# A minibinder against PaREP6

An asparagine ends the target sequence of PaREP6, from Thermoproteota, on a loop that forms part of a largely helical binding site.

Target sequence: MEDFKKFKEEAREIRRKYANWDFINSLSPRLKYALVYYIEEGDLYIASRIAGITMEEMNELRIKANIPNVN

Starting minibinder, 81 residues: EVKVEIYLFKSKGELNLYIRVYSDSEKKNIEEEVKAIMKAVKEVFKKYGLDEKSLSKIEKLLRRRYKYGGHFSFQVNVEKA

Predicted complex (target, then binder):
Amino acid sequence: MEDFKKFKEEAREIRRKYANWDFINSLSPRLKYALVYYIEEGDLYIASRIAGITMEEMNELRIKANIPNVN
Amino acid sequence: EVKVEIYLFKSKGELNLYIRVYSDSEKKNIEEEVKAIMKAVKEVFKKYGLDEKSLSKIEKLLRRRYKYGGHFSFQVNVEKA
Repeated sequence: MEDFKKFKEEAREIRRKYANWDFINSLSPRLKYALVYYIEEGDLYIASRIAGITMEEMNELRIKANIPNVN
Repeated sequence: EVKVEIYLFKSKGELNLYIRVYSDSEKKNIEEEVKAIMKAVKEVFKKYGLDEKSLSKIEKLLRRRYKYGGHFSFQVNVEKA
């Protein structure tokens, strides 16, 4: 239980730490919400559905926002 | 019972494999599911001519993620063979 919670928290902190918030805050509300979801949960597919774009486009958006993929 | 979804996509000139797993199994019976998922992953690798060097990394991630429950996803870079 603690290892699972610790992993999720550490991954979230890494994504938050490296994220380019100036870029994220310049986006439409829908895209911003999708990137914030990705920072919190790390799920590319669900983030793409929130944003209404393809996984390819969402992955490129994540990279533009400087958010690492944490496995 | 296990359900797996596998998406292969290209982004920024790199191939990415996204794997989503839905599993109701208790942790004690994950070996059969891991084998079935890896069989499906290998079929995707064969279909698209992917370099098999990534298979061990994918299996390691899969086994690690089962520690957190039966619904999870991860994304890895893969290469053509």

All structures and binding effects here were computed, not measured, and may be mistaken. Each variant was made from and compared with the reference, the best design up to that point. Residues belong to the binder unless marked as the target's.

## The target's terminal loop

When R64M was introduced into the starting design, predicted binding declined sharply. R64, on helix 2, had hydrogen-bonded to the backbone of target N71. Methionine cannot donate that bond, which may explain why no reliable complex emerged.

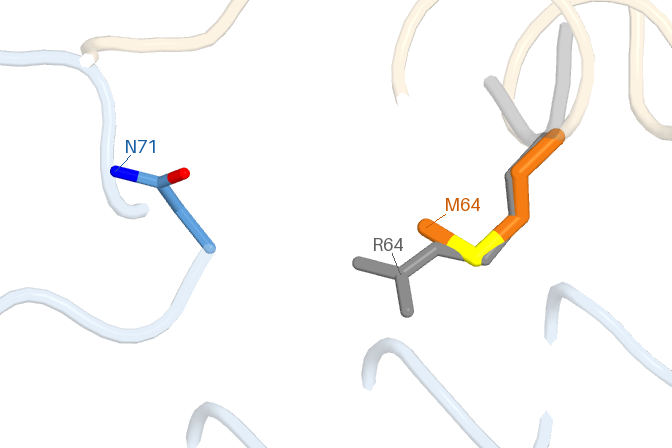
R64M beside target N71, with the old side chain gray, the new one orange and the target in blue. The close-ups each come from a single predicted structure, whose polar contacts are dashed; the text follows the consensus of the predictions, so the two can differ.

With Q75L, the complex was predicted to be more stable, and this variant became the reference. Position 75, on strand 3, gave up a hydrogen bond to target N59 but kept its backbone bonds to target N69 and N71, and the leucine settled against N69. Nonpolar packing apparently suited this spot, although contacts also shifted elsewhere, with Y18 gaining bonds to the backbone of target L44 and Y45.

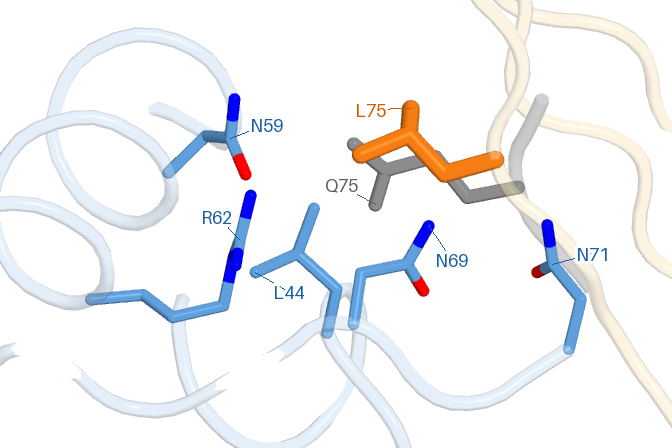
Q75L among target L44, N59, R62, N69 and N71.

## The binder's sheet

Y7F left predicted binding essentially unchanged and was not kept. Either ring on strand 1 lay against target Y45 and M55, suggesting that the hydroxyl added little.

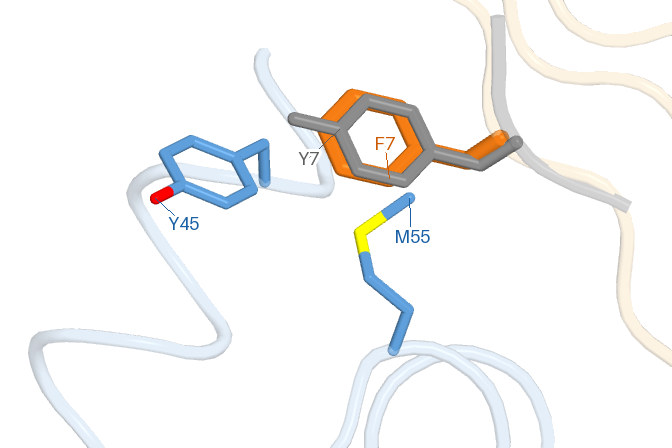
Y7F with target Y45 and M55.

For R20F, the prediction was much weaker binding than the reference. R20, on strand 2, had formed a salt bridge with target D43 and rested on target Y45. The variant could not be placed with confidence, plausibly because phenylalanine offers the aspartate neither a charge nor a hydrogen bond.

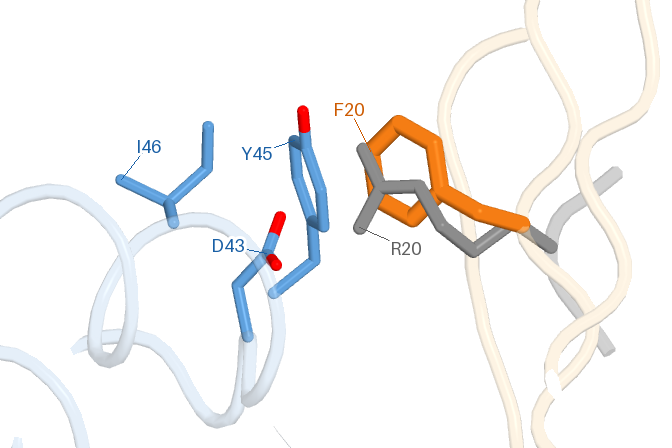
R20F with target D43, Y45 and I46.

What Y7F and S11L together did to predicted binding was weaken it greatly, leaving no dependable pose. Y7F alone had been neutral, so suspicion fell on S11L. The serine on strand 1 had hydrogen-bonded to target N59, which the bulkier, nonpolar leucine side chain cannot do.

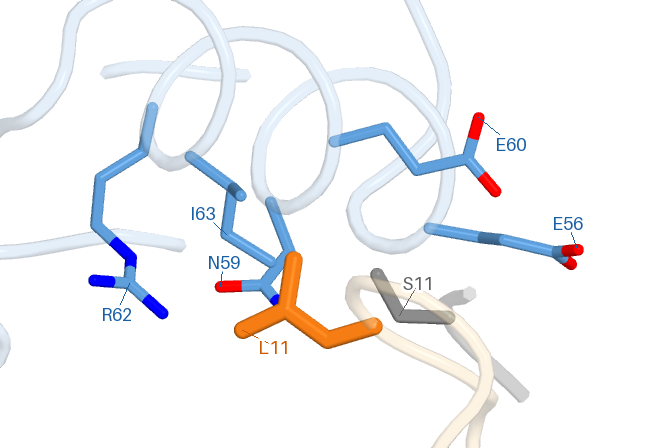
S11L, laid onto the earlier design's pose, near target E56, N59, E60 and I63.

When V4I and L75Y were introduced, modelled binding fell steeply and the binder's placement became uncertain. V4, on strand 1, had made no lasting target contact, whereas L75 had sat against target N69. Tyrosine may have been too large there, but an effect of V4I on the binder's fold could not be excluded.

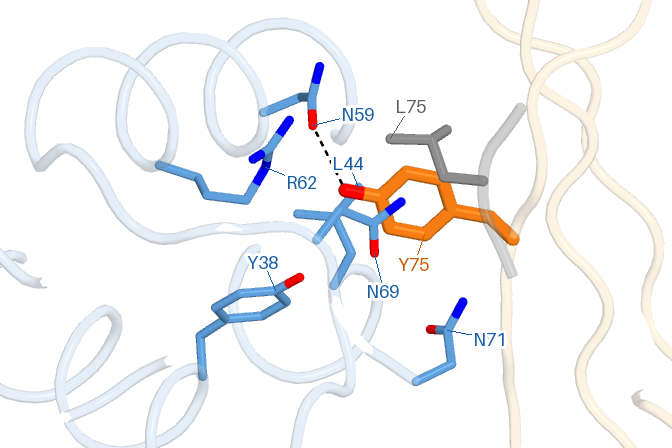
L75Y among target Y38, L44, N59, R62, N69 and N71.

Once the binder acquired S11T, the complex was expected to be more stable, and the mutation was carried forward. Threonine kept the hydrogen bond to target N59 and added packing against target N59, E60 and I63. Its extra methyl group probably filled space along the target helix without sacrificing the hydroxyl.

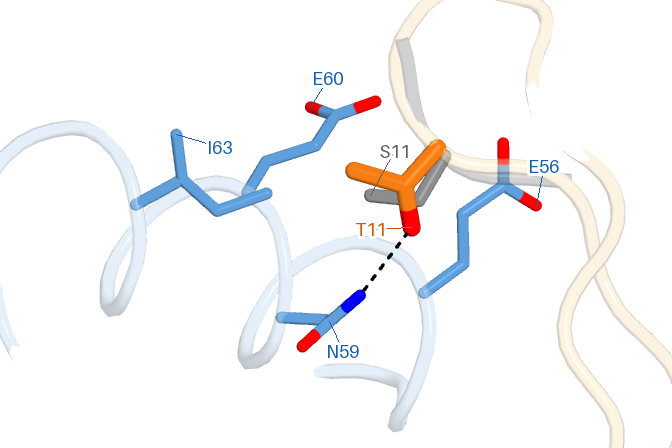
S11T with target E56, N59, E60 and I63.

With L75A in the reference, predicted binding was greatly weakened, and no convincing complex formed. Alanine can make the same backbone bonds as leucine, so the likely loss was the side chain's packing on target N69.

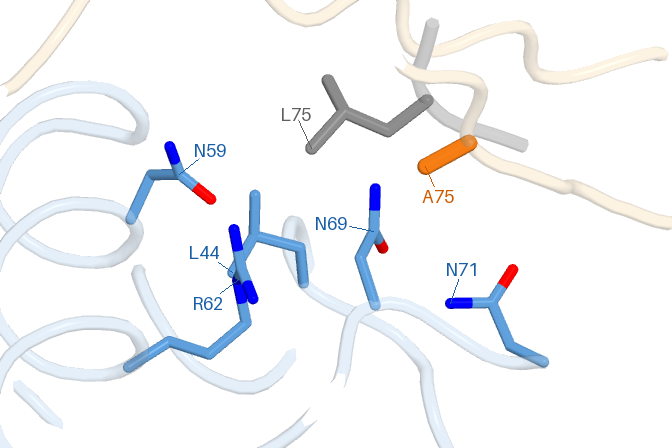
L75A among target L44, N59, R62, N69 and N71.

## The loop after strand 1, helix 2 and the neighboring strands

For K12R with L61S, the prediction was improved binding, and the pair entered the reference. In the loop, K12 had only grazed target I63, whereas arginine lay against target E60 and I63 and formed a salt bridge with E60. On helix 2, serine gave up the contact L61 had made with target N71, and backbone-mediated bonds to N71 shifted from R64 and L75 to R65 and S73. The salt bridge was a plausible source of the gain, but neither mutation was tested alone.

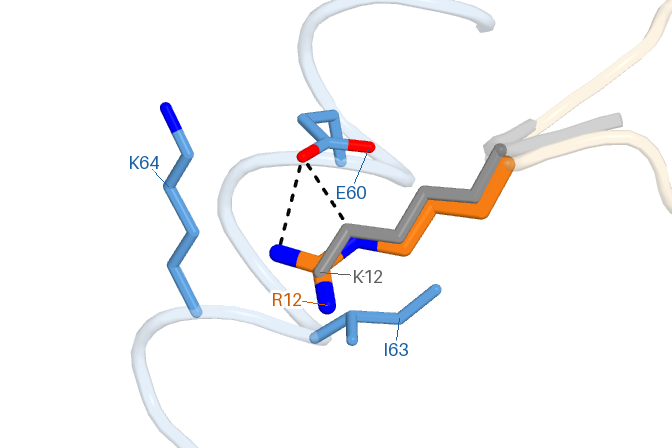
K12R with target E60, I63 and K64.

The computed effect of T11R with L75Q was to weaken binding severely, with no trustworthy pose. Arginine replaced a compact threonine fitted against target N59, E60 and I63, while glutamine undid the earlier gain beside target N69. The starting design had docked with Q75, which hinted that T11R contributed, though the two effects were not separated.

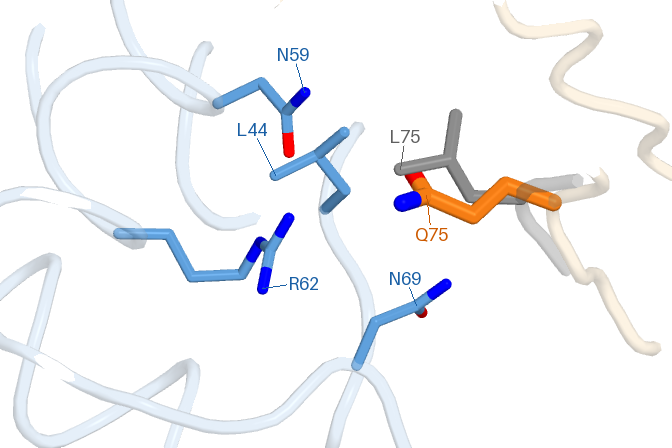
L75Q, laid onto the earlier design's pose, near target L44, N59, R62 and N69.

When R65K was introduced, predicted binding declined. R65, on helix 2, had hydrogen-bonded to both the backbone and side chain of target N71. Lysine merely leaned on that residue, and S73 lost its backbone bond to it. Positive charge alone seemed insufficient without arginine's broad array of hydrogen-bond donors.

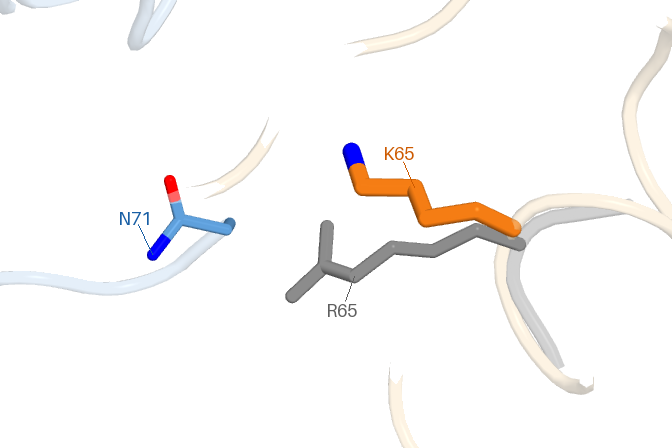
R65K beside target N71.

With Y18V and Y68S, the modelled complex was more stable, and both were carried forward. On strand 2, Y18 had hydrogen-bonded to target D43 and Y45 and touched target L44 and M55, while valine kept only the M55 contact. On helix 2, Y68 had covered target D3, F4 and F7, while serine reached only F4. Meanwhile R64 gained packing on target F7 and recovered its bond to the target N71 backbone. Removing large rings may have let the binder seat better, but neither mutation could be credited separately.

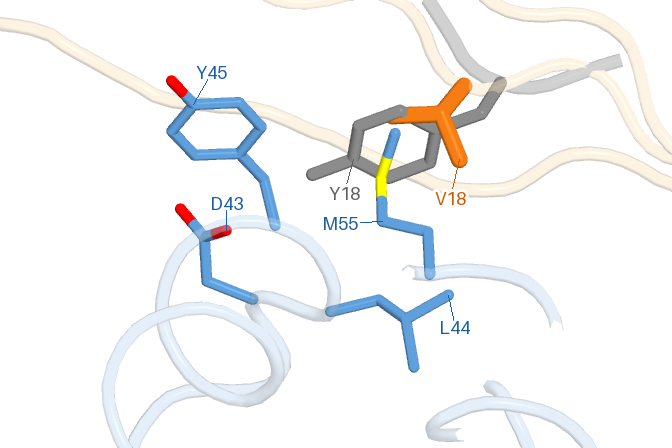
Y18V with target D43, L44, Y45 and M55.

When R12P and R65I were introduced, predicted binding was drastically weakened and no clear docking remained. Proline could not replace the loop's salt bridge to target E60, nor isoleucine the hydrogen bonds from helix 2 to target V70 and N71. Either loss might have been responsible.

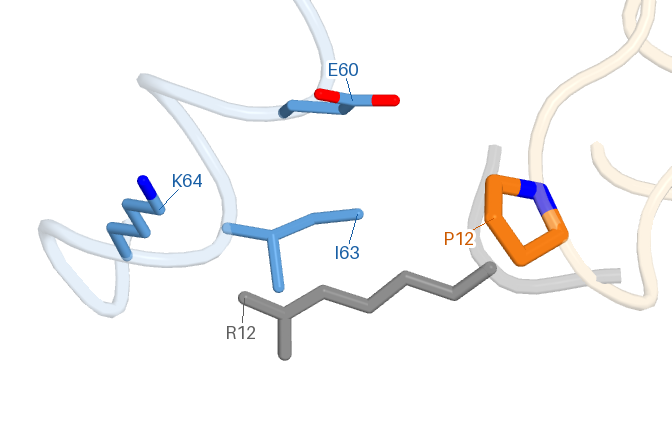
R12P with target E60, I63 and K64.

## The target's first helix and the binder's strand 3

For S68L with K80P, predicted binding was about level with the reference, which stayed in place. Leucine touched target F4 as serine had, and loop position 80 made no steady target contact with either side chain. R65 lost its bond to the target V70 backbone without evident net cost.

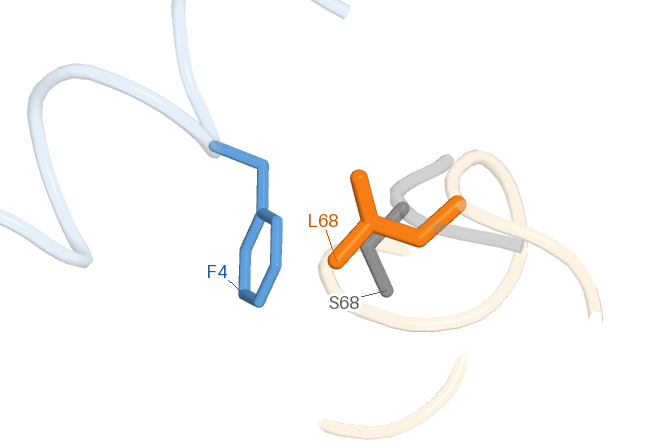
S68L beside target F4.

What S61Y and L75A did to modelled binding was weaken it greatly. Where serine had only brushed target N71, tyrosine packed on target F4 and N71. Alanine lost leucine's packing on target L44 and N69 and its backbone bond to N69. The salt bridge from R20 to target D43 also disappeared, and R12 came near the like-charged target K64. L75A had been damaging alone in an earlier reference, making it the likelier cause.

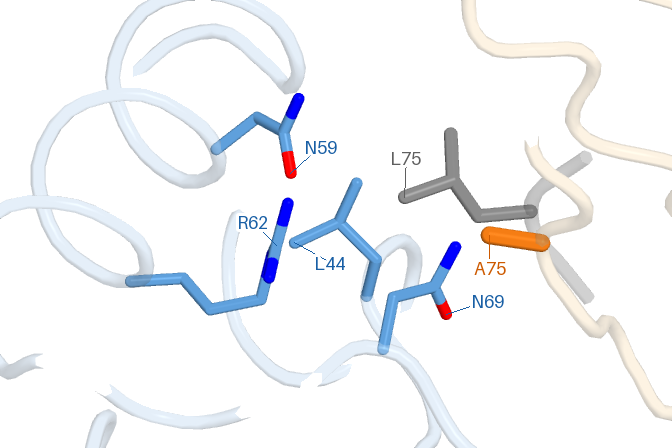
L75A among target L44, N59, R62 and N69.

With S68L alone, the complex was predicted to be far less stable. Leucine kept the contact with target F4 and added target M1, while R65 again lost its bond to target V70. These contacts did not explain why it fared so much worse than when paired with K80P.

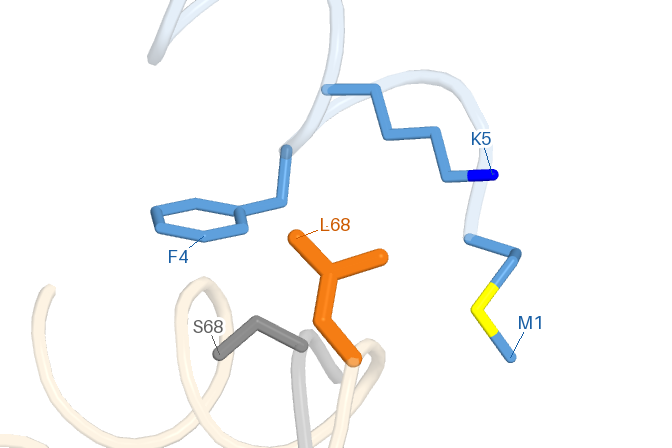
S68L with target M1, F4 and K5.

When F72R was introduced, computed binding was much weakened. F72, on strand 3, had made only glancing contact with target D43. Arginine sat near target K8, R20 lost its salt bridge to target D43, and L75 lost its backbone bond to target N71. Repulsion between the positive charges may have disturbed the interface.

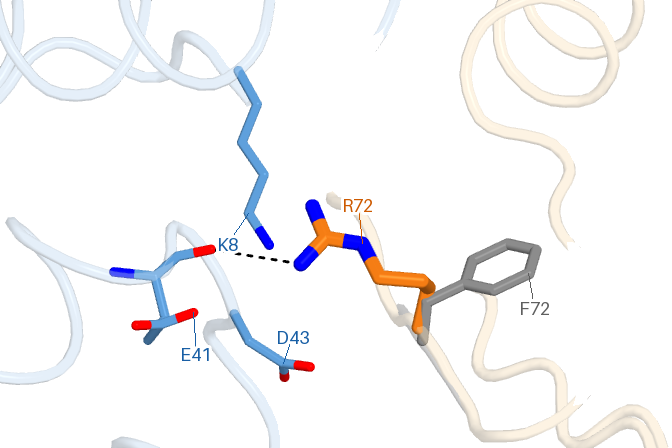
F72R with target K8, E41 and D43.

## The whole interface

The best design carried S11T, K12R, Y18V, L61S, Y68S and Q75L. It had a confidently modelled interface and was predicted to bind far better than the starting design.

Final sequence: EVKVEIYLFKTRGELNLVIRVYSDSEKKNIEEEVKAIMKAVKEVFKKYGLDEKSLSKIEKSLRRRYKSGGHFSFLVNVEKA

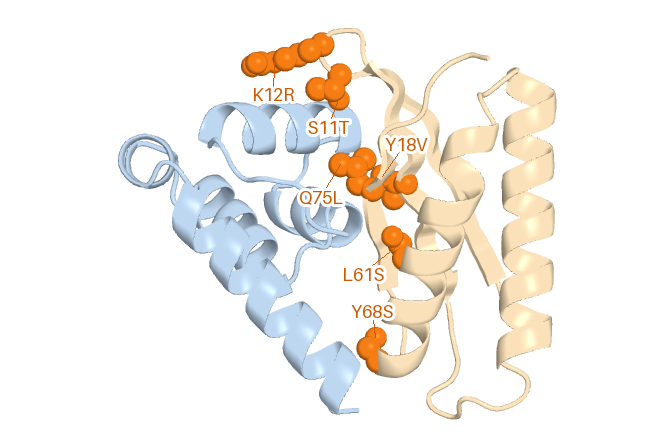
The final complex, with the target pale blue, the binder pale orange and side chains that differ from the start as orange spheres.

The predictions favored a nonpolar patch of Y7, F9 and V18 over target M55, with phenylalanine also acceptable at position 7. They preferred leucine at 75 against target L44 and N69, and a small hydroxyl-bearing residue at 11, best threonine, for target N59. Arginines carried much of the polar interface: R20 paired with target D43, supported by S73, R12 paired with target E60, and R64 and R65 bonded to the target's terminal loop. Smaller residues at 18, 61 and 68 were favored, though only as parts of paired mutations.

The predictions argued against replacing those arginines, even with lysine at 65, and against alanine at 75 or a positive charge at 72 near target K8. Less directly, they also disfavored bulky side chains at 11 and tyrosine at 75.